Biochemist: The target is an SH3b domain-containing protein from Streptomyces: MLRTLRRLSALTLIPAALALPLAGTATATSTPPSGIGTGYPLSNYVGTPHPLLDVGTTCTRVTDTRSAKNSEDSGRVITLYLDPRCETPVAIIPPGDGWAWIAEVGAMSYTTSAA

The starting minibinder is: QSFAEEMEDVRKEFDSYEEVSPEDQQRFFEQYRKIFIKAGHEPGKAEKQAKWIVEHLLPKLAERNQ

Backbone model:
């Protein structure tokens, strides 16, 4: 009976640090922000669409946008700019409207504002 | 001259202004409206676009230039 317990003399087995996953390791996949409009890489709403978000007055970079639509229900005006600093407007798109051709090189930034 | 070049030219001209008089505002409006019409946009839409730029965008740009 006494010999069985002697096998535990080596308590060097520190449990692997499996106590808890680090906080934040299971960052849930967040729902992407709702798009209020759609940008397109080519004129006339051609190519793989991508959402345009309700970014407000924050000047936001965009790529692959040579045409765009604004959802009828958005309540926002989408303004697209030629430059990355929201300085040179090239399209103003009210809710429910579209802009079939923005510029040969495409828009580089956008903002949204109250309709 | 291309649409993008024309829009950029008007934008650069605006950079020389510290404040925009009503007369200057009207002149910028006419410039933008003409550019949009030349690009093939419907005249009523061109007018709304030009008005939005002059009334809402240019004042914000002037604030950033300060």
């Amino acid at each position: 009976m006494l010999r069985t317990l002697r096998r535990l003399s080596a308590l060097t087995l520190i449990p692997a640090a499996l106590a808890l996953p680090l906080a934040g390791t299971a960052t849930a996949t967040s729902t992407p922000p709702s798009g209020i409009g759609t940008g397109y890489p080519l004129s006339n709403y051609v190519g793989t669409p991508h959402p345009l978000l309700d970014v407000g007055t924050t000047c936001t970079r965009v790529t692959d946008t040579r045409s765009a639509k604004n959802s009828e229900d958005s309540g926002r005006v989408i303004t697209l700019y030629l430059d990355p600093r929201c300085e040179t407007p090239v399209a103003i798109i009210p809710p429910g409207d579209g802009w079939a051709w923005i510029a040969e090189v495409g828009a580089m930034s956008y903002t949204t504002s109250a309709a | 001259q291309s649409f993008a070049e024309e829009m950029e030219d008007v934008r650069k001209e605006f950079d020389s202004y510290e404040e925009v008089s009503p007369e200057d505002q009207q002149r910028f409006f006419e410039q933008y409206r003409k550019i949009f019409i030349k690009a093939g946009h419907e005249p009523g839409k061109a007018e709304k676009q030009a008005k939005w730029i002059v009334e809402h965008l240019l004042p914000k740009l002037a604030e950033r230039n300060q």

Structural biologist: Every structure here, and every verdict on whether binding rises, falls or holds, is computed rather than measured.

Biochemist: Does K45Y, in the binder's third helix, make it attach better than before?

Structural biologist: No, it is predicted to attach less well. K45 forms a salt bridge with target D97 and a hydrogen bond to the G98 backbone. Tyrosine still rests against W99 and bonds to the I92 backbone instead, which apparently does not make up for the lost charge pair.

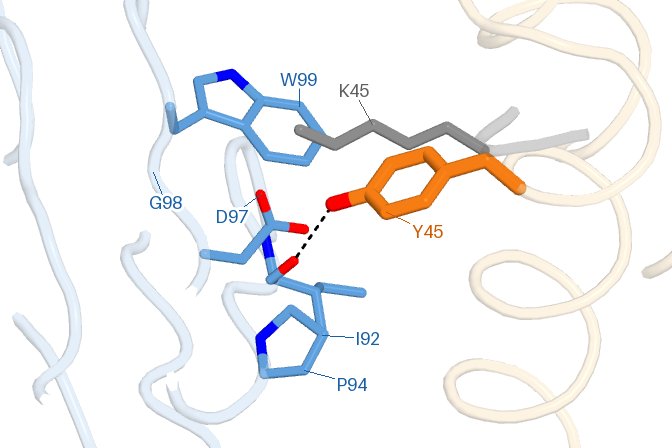
K45Y near target D97, G98 and W99, with the old side chain gray, the new one orange and target residues blue. Only one of the repeated predictions is pictured each time, with dashes for its possible hydrogen bonds; the description keeps to bonds found in a majority of the models.

Biochemist: Is the F36Y candidate a stronger or weaker binder than the starting sequence?

Structural biologist: Much stronger, by prediction. In the second helix, F36 lies against target W99. Tyrosine keeps that contact and adds a hydrogen bond to the V90 backbone, so its hydroxyl probably anchors the ring to the target's strand. This becomes the parent sequence.

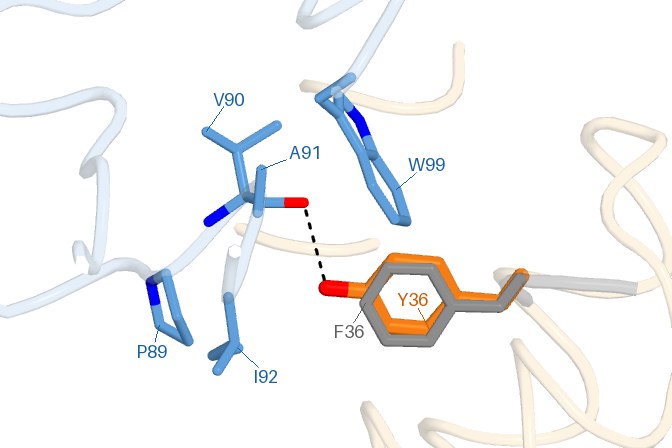
F36Y with target V90 and W99.

Biochemist: What about A4P in the first helix? Worth it?

Structural biologist: Probably not; binding is predicted to fall sharply. A4 only grazes target L82 and A103, yet the proline candidate cannot be placed reliably. Such slight contacts hardly explain that; proline may distort the start of the helix.

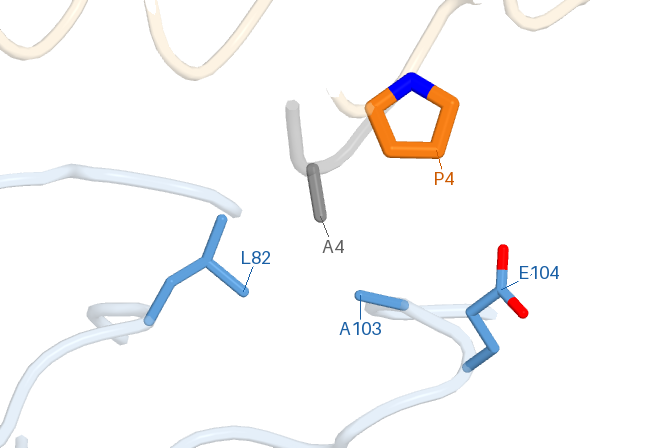
A4P, overlaid on the parent's pose, near target L82 and A103.

Biochemist: After F3Y, does the binder hold the target more or less avidly?

Structural biologist: Far less avidly, the model suggests. F3 nestles against target V90 and W101. Tyrosine keeps V90 but trades W101 for A103, and binder R11 loses its salt bridge to target E87. Here the added hydroxyl finds no hydrogen-bond partner on the target, and may be unwelcome on this nonpolar patch.

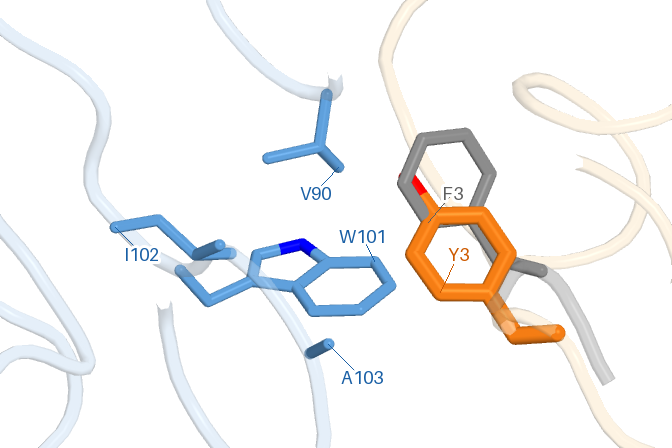
F3Y among target V90, W101 and A103.

Biochemist: Which direction does binding move with R11E?

Structural biologist: Steeply downward, as computed. From the first helix, R11 lies along target E87 and T88, engaging E87 through both its charge and its backbone. Glutamate scarcely reaches either residue, and the binder shifts position. Bringing a negative charge toward E87 probably compounds the loss.

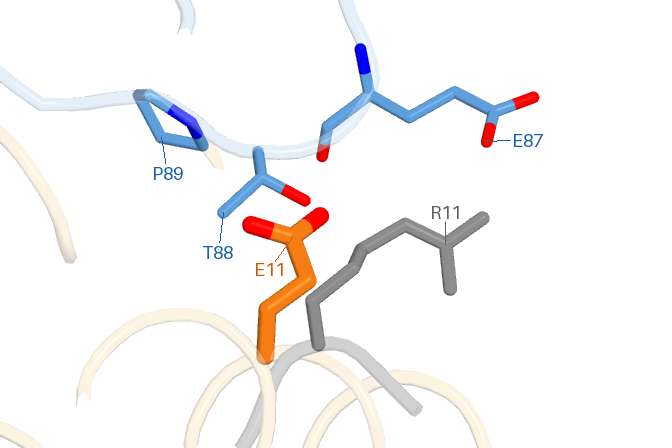
R11E beside target E87 and T88.

Biochemist: Does the binder attach better with R64Y?

Structural biologist: No, it is expected to attach much less well. R64, near the end of the third helix, forms a salt bridge with target E87, despite the like charge of target R85 nearby. Tyrosine makes no lasting contact, and binder R11 loses its bridge too. Pairing with E87 seems to outweigh any repulsion.

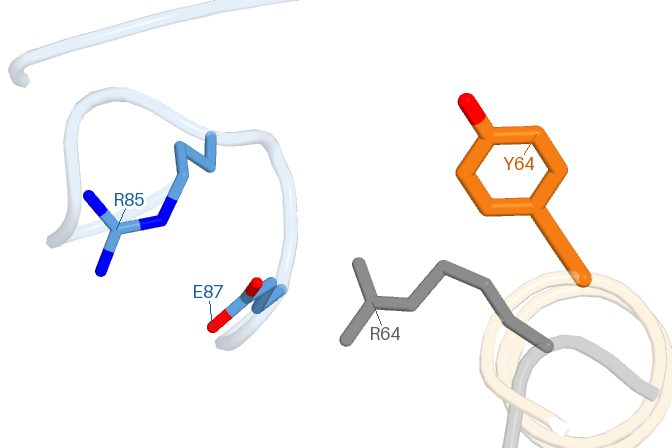
R64Y near target R85 and E87.

Biochemist: Which describes R11I, stronger than the parent sequence or weaker?

Structural biologist: Much weaker in the prediction, with no trustworthy placement on the target. Isoleucine's side chain offers neither the charge nor the hydrogen bonding that arginine brings to target E87. So glutamate's negative charge is unlikely to be the whole problem at this position.

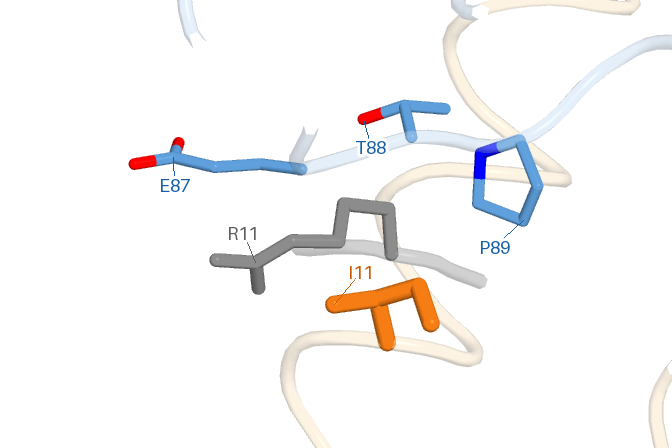
R11I with target E87, T88 and P89.

Biochemist: Is I53E worth making?

Structural biologist: Probably not; a large drop in binding is predicted. I53, in the third helix, sits against target P89 and I92. With glutamate, the model finds no convincing arrangement of the complex. Burying a charge against those hydrocarbon side chains would likely be costly.

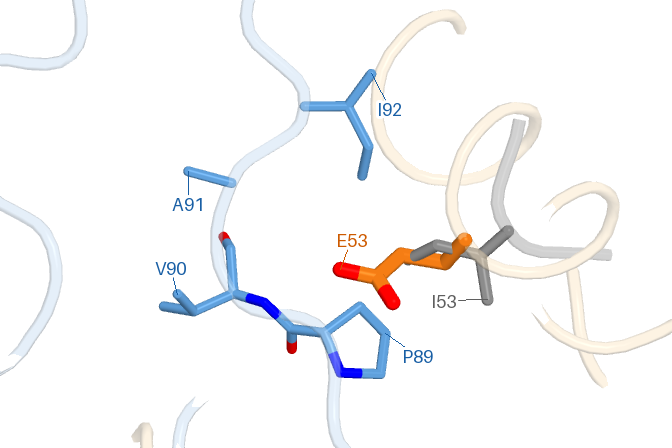
I53E, overlaid on the parent's pose, near target P89 and I92.

Biochemist: With Q49F, is binding more or less avid?

Structural biologist: Much less avid, according to the prediction. Q49, also in the third helix, touches target I92 and W99 and hydrogen-bonds to the I92 backbone. Phenylalanine touches both but cannot make that bond, and binder Y36 loses its own bond to target V90. Extra nonpolar bulk seems a poor substitute for satisfying this strand's backbone.

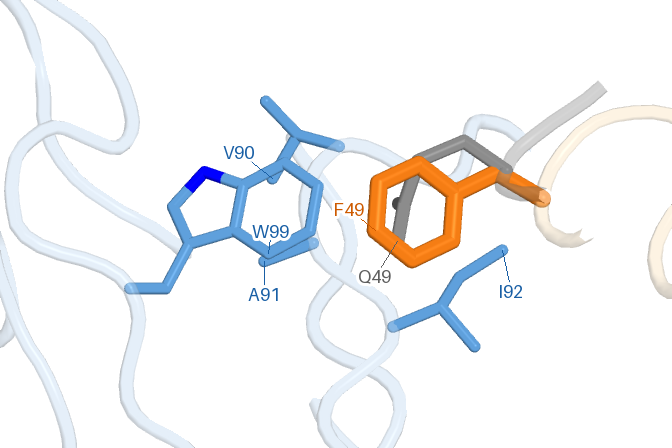
Q49F with target V90, I92 and W99.

Biochemist: Where does Y36V take binding?

Structural biologist: Far downward in the model, which cannot settle on a bound position. Valine lacks both the ring that meets target W99 and the hydroxyl that reaches the V90 backbone. Taken with phenylalanine's result, this suggests both parts of tyrosine contribute.

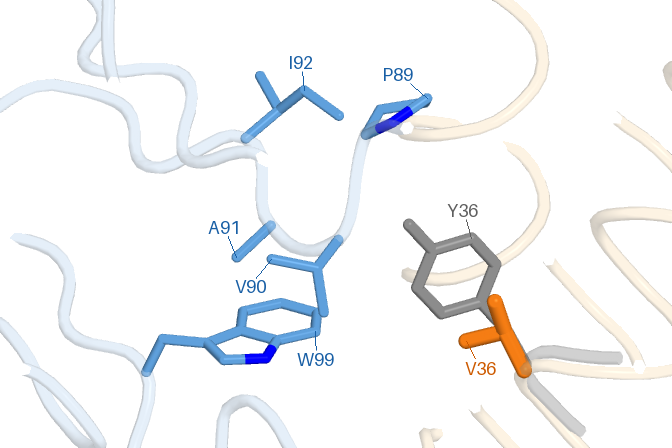
Y36V, overlaid on the parent's pose, near target V90 and W99.

Biochemist: Does H56F help the binder attach?

Structural biologist: Yes, it is predicted to attach better. H56, in the third helix, has no consistent contact with the target. Phenylalanine settles against target T79, Y81, P89 and I92, plausibly covering a largely nonpolar patch that histidine leaves unused. The binder also shifts, with some contacts exchanged elsewhere. The parent sequence now carries F36Y and H56F.

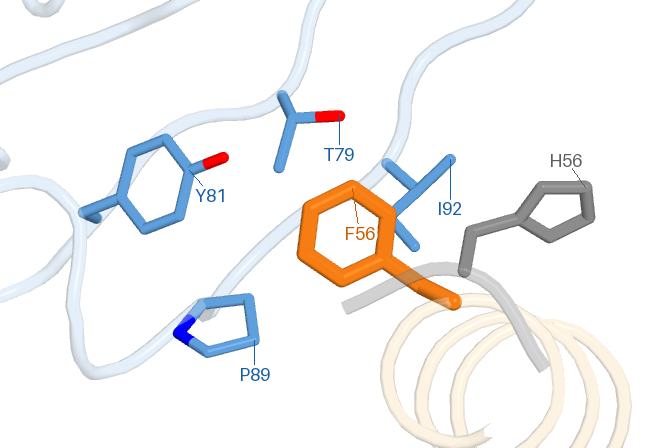
H56F among target T79, Y81, P89 and I92.

Biochemist: Is the R11W candidate stronger or weaker than that parent?

Structural biologist: Far weaker, as modelled. Tryptophan keeps the hydrogen bond to the target's E87 backbone and touches T88 and P89, but loses arginine's bond to T88. Binder F56 also comes away from target Y81 and P89. With acidic, aliphatic and aromatic replacements all faring badly, this loop appears to suit arginine's flexible, positive, hydrogen-bonding side chain.

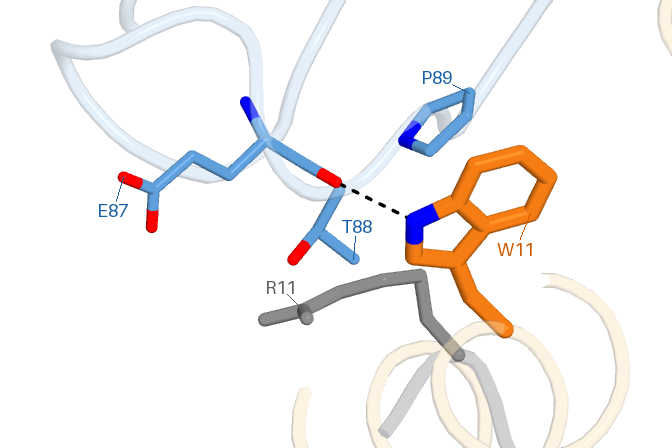
R11W beside target E87, T88 and P89.

Biochemist: And F3M, is that worthwhile?

Structural biologist: Probably not; binding is predicted to fall. In this parent, F3 contacts target V90, W101 and A103. Methionine gives those up and touches I102 instead. Being nonpolar is apparently not enough: alongside the tyrosine result, this points to a preference for a plain aromatic ring.

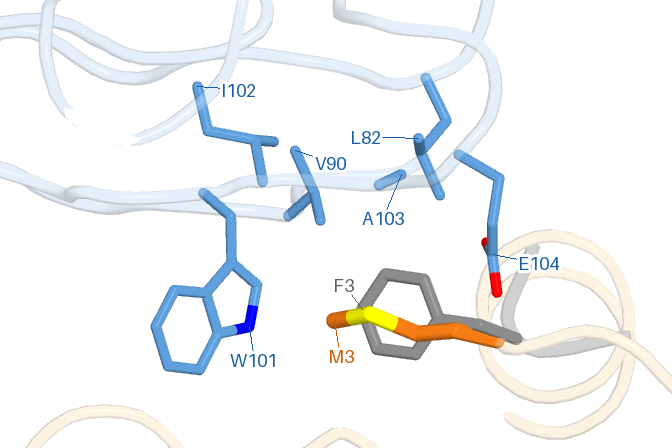
F3M with target V90, W101, I102 and A103.

Biochemist: Does F56V leave the binder more or less avid?

Structural biologist: Far less avid, the computation says. Valine loses phenylalanine's hold on target T79, Y81, P89 and I92, and new contacts from binder L57, L58 and R64 do not compensate. Valine is presumably too short, while histidine may be too polar.

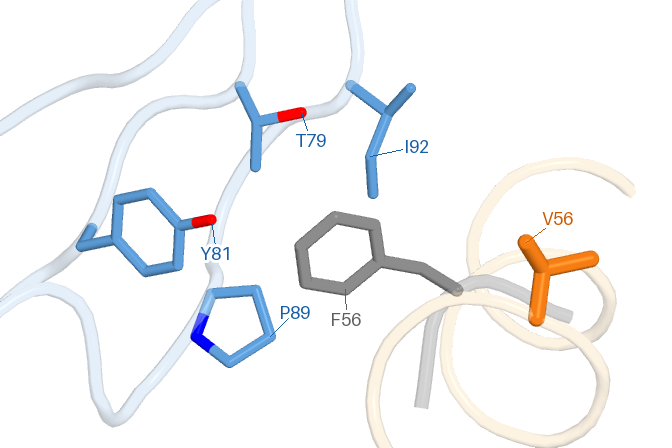
F56V near target T79, Y81, P89 and I92.

Biochemist: Which way does binding go with I53S?

Structural biologist: Sharply downward, by prediction. I53 now rests against target P89, V90 and I92, whereas serine keeps no stable contact. Neighboring binder residues W52 and F56 also lose target P94 and T79, respectively. Since both glutamate and serine do poorly, the position seems to need hydrophobic bulk.

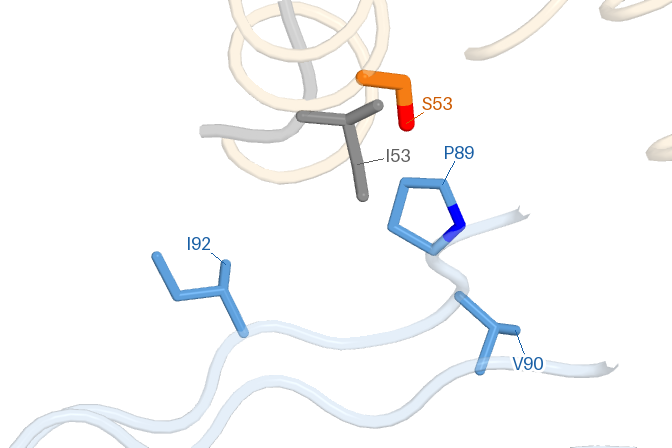
I53S near target P89, V90 and I92.

Biochemist: After W52R, does the binder attach better than before?

Structural biologist: Yes, better attachment is predicted. W52, in the third helix, leans on target I92 and P94. Arginine preserves those contacts while adding a hydrogen bond to the I92 backbone and a salt bridge with D97. Its long stem can apparently stand in for the ring while its tip finds polar partners. This mutation is kept.

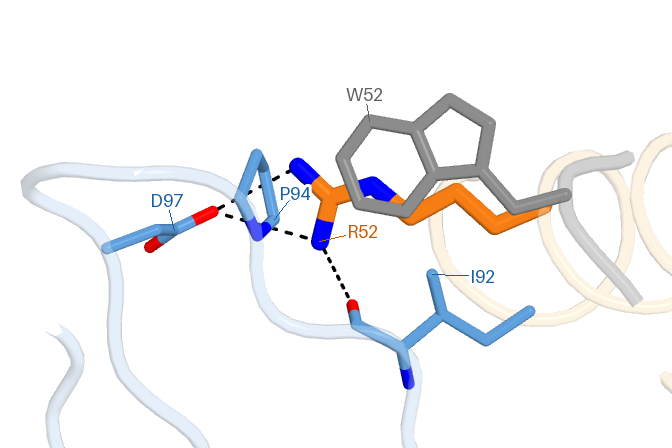
W52R with target I92, P94 and D97.

Biochemist: Which sequence comes out best overall?

Structural biologist: The one combining F36Y, H56F and W52R, predicted to bind far better than the start, with a confidently modelled interface: QSFAEEMEDVRKEFDSYEEVSPEDQQRFFEQYRKIYIKAGHEPGKAEKQAKRIVEFLLPKLAERNQ

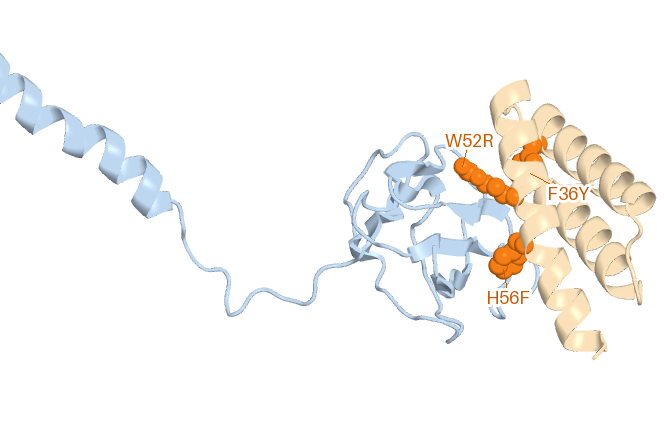
The whole final complex, with the target pale blue, the binder pale orange and side chains that differ from the start as orange spheres.

Biochemist: So what does this target want from a binder?

Structural biologist: The predictions favor nonpolar cover around the target's P89 to I92 stretch, secured by hydrogen bonds to its backbone. On the binder, that means phenylalanine at 3 for target V90 and W101, isoleucine at 53 for P89, V90 and I92, and phenylalanine at 56 reaching T79 and Y81. Binder Y36 and Q49 both touch target W99 while bonding to the backbone of V90 and I92, respectively.

They also favor long, positive side chains near the target's acidic residues: binder R11 by E87 and R52 by D97. Binder K45 and R64 do better than tyrosine, though their salt bridges are absent from the final model.

The changes to avoid, on these predictions, are proline at binder position 4, tyrosine or methionine at 3, small side chains at 36 or 56, polar ones at 53, and replacements that sacrifice the polar contacts of R11 or Q49.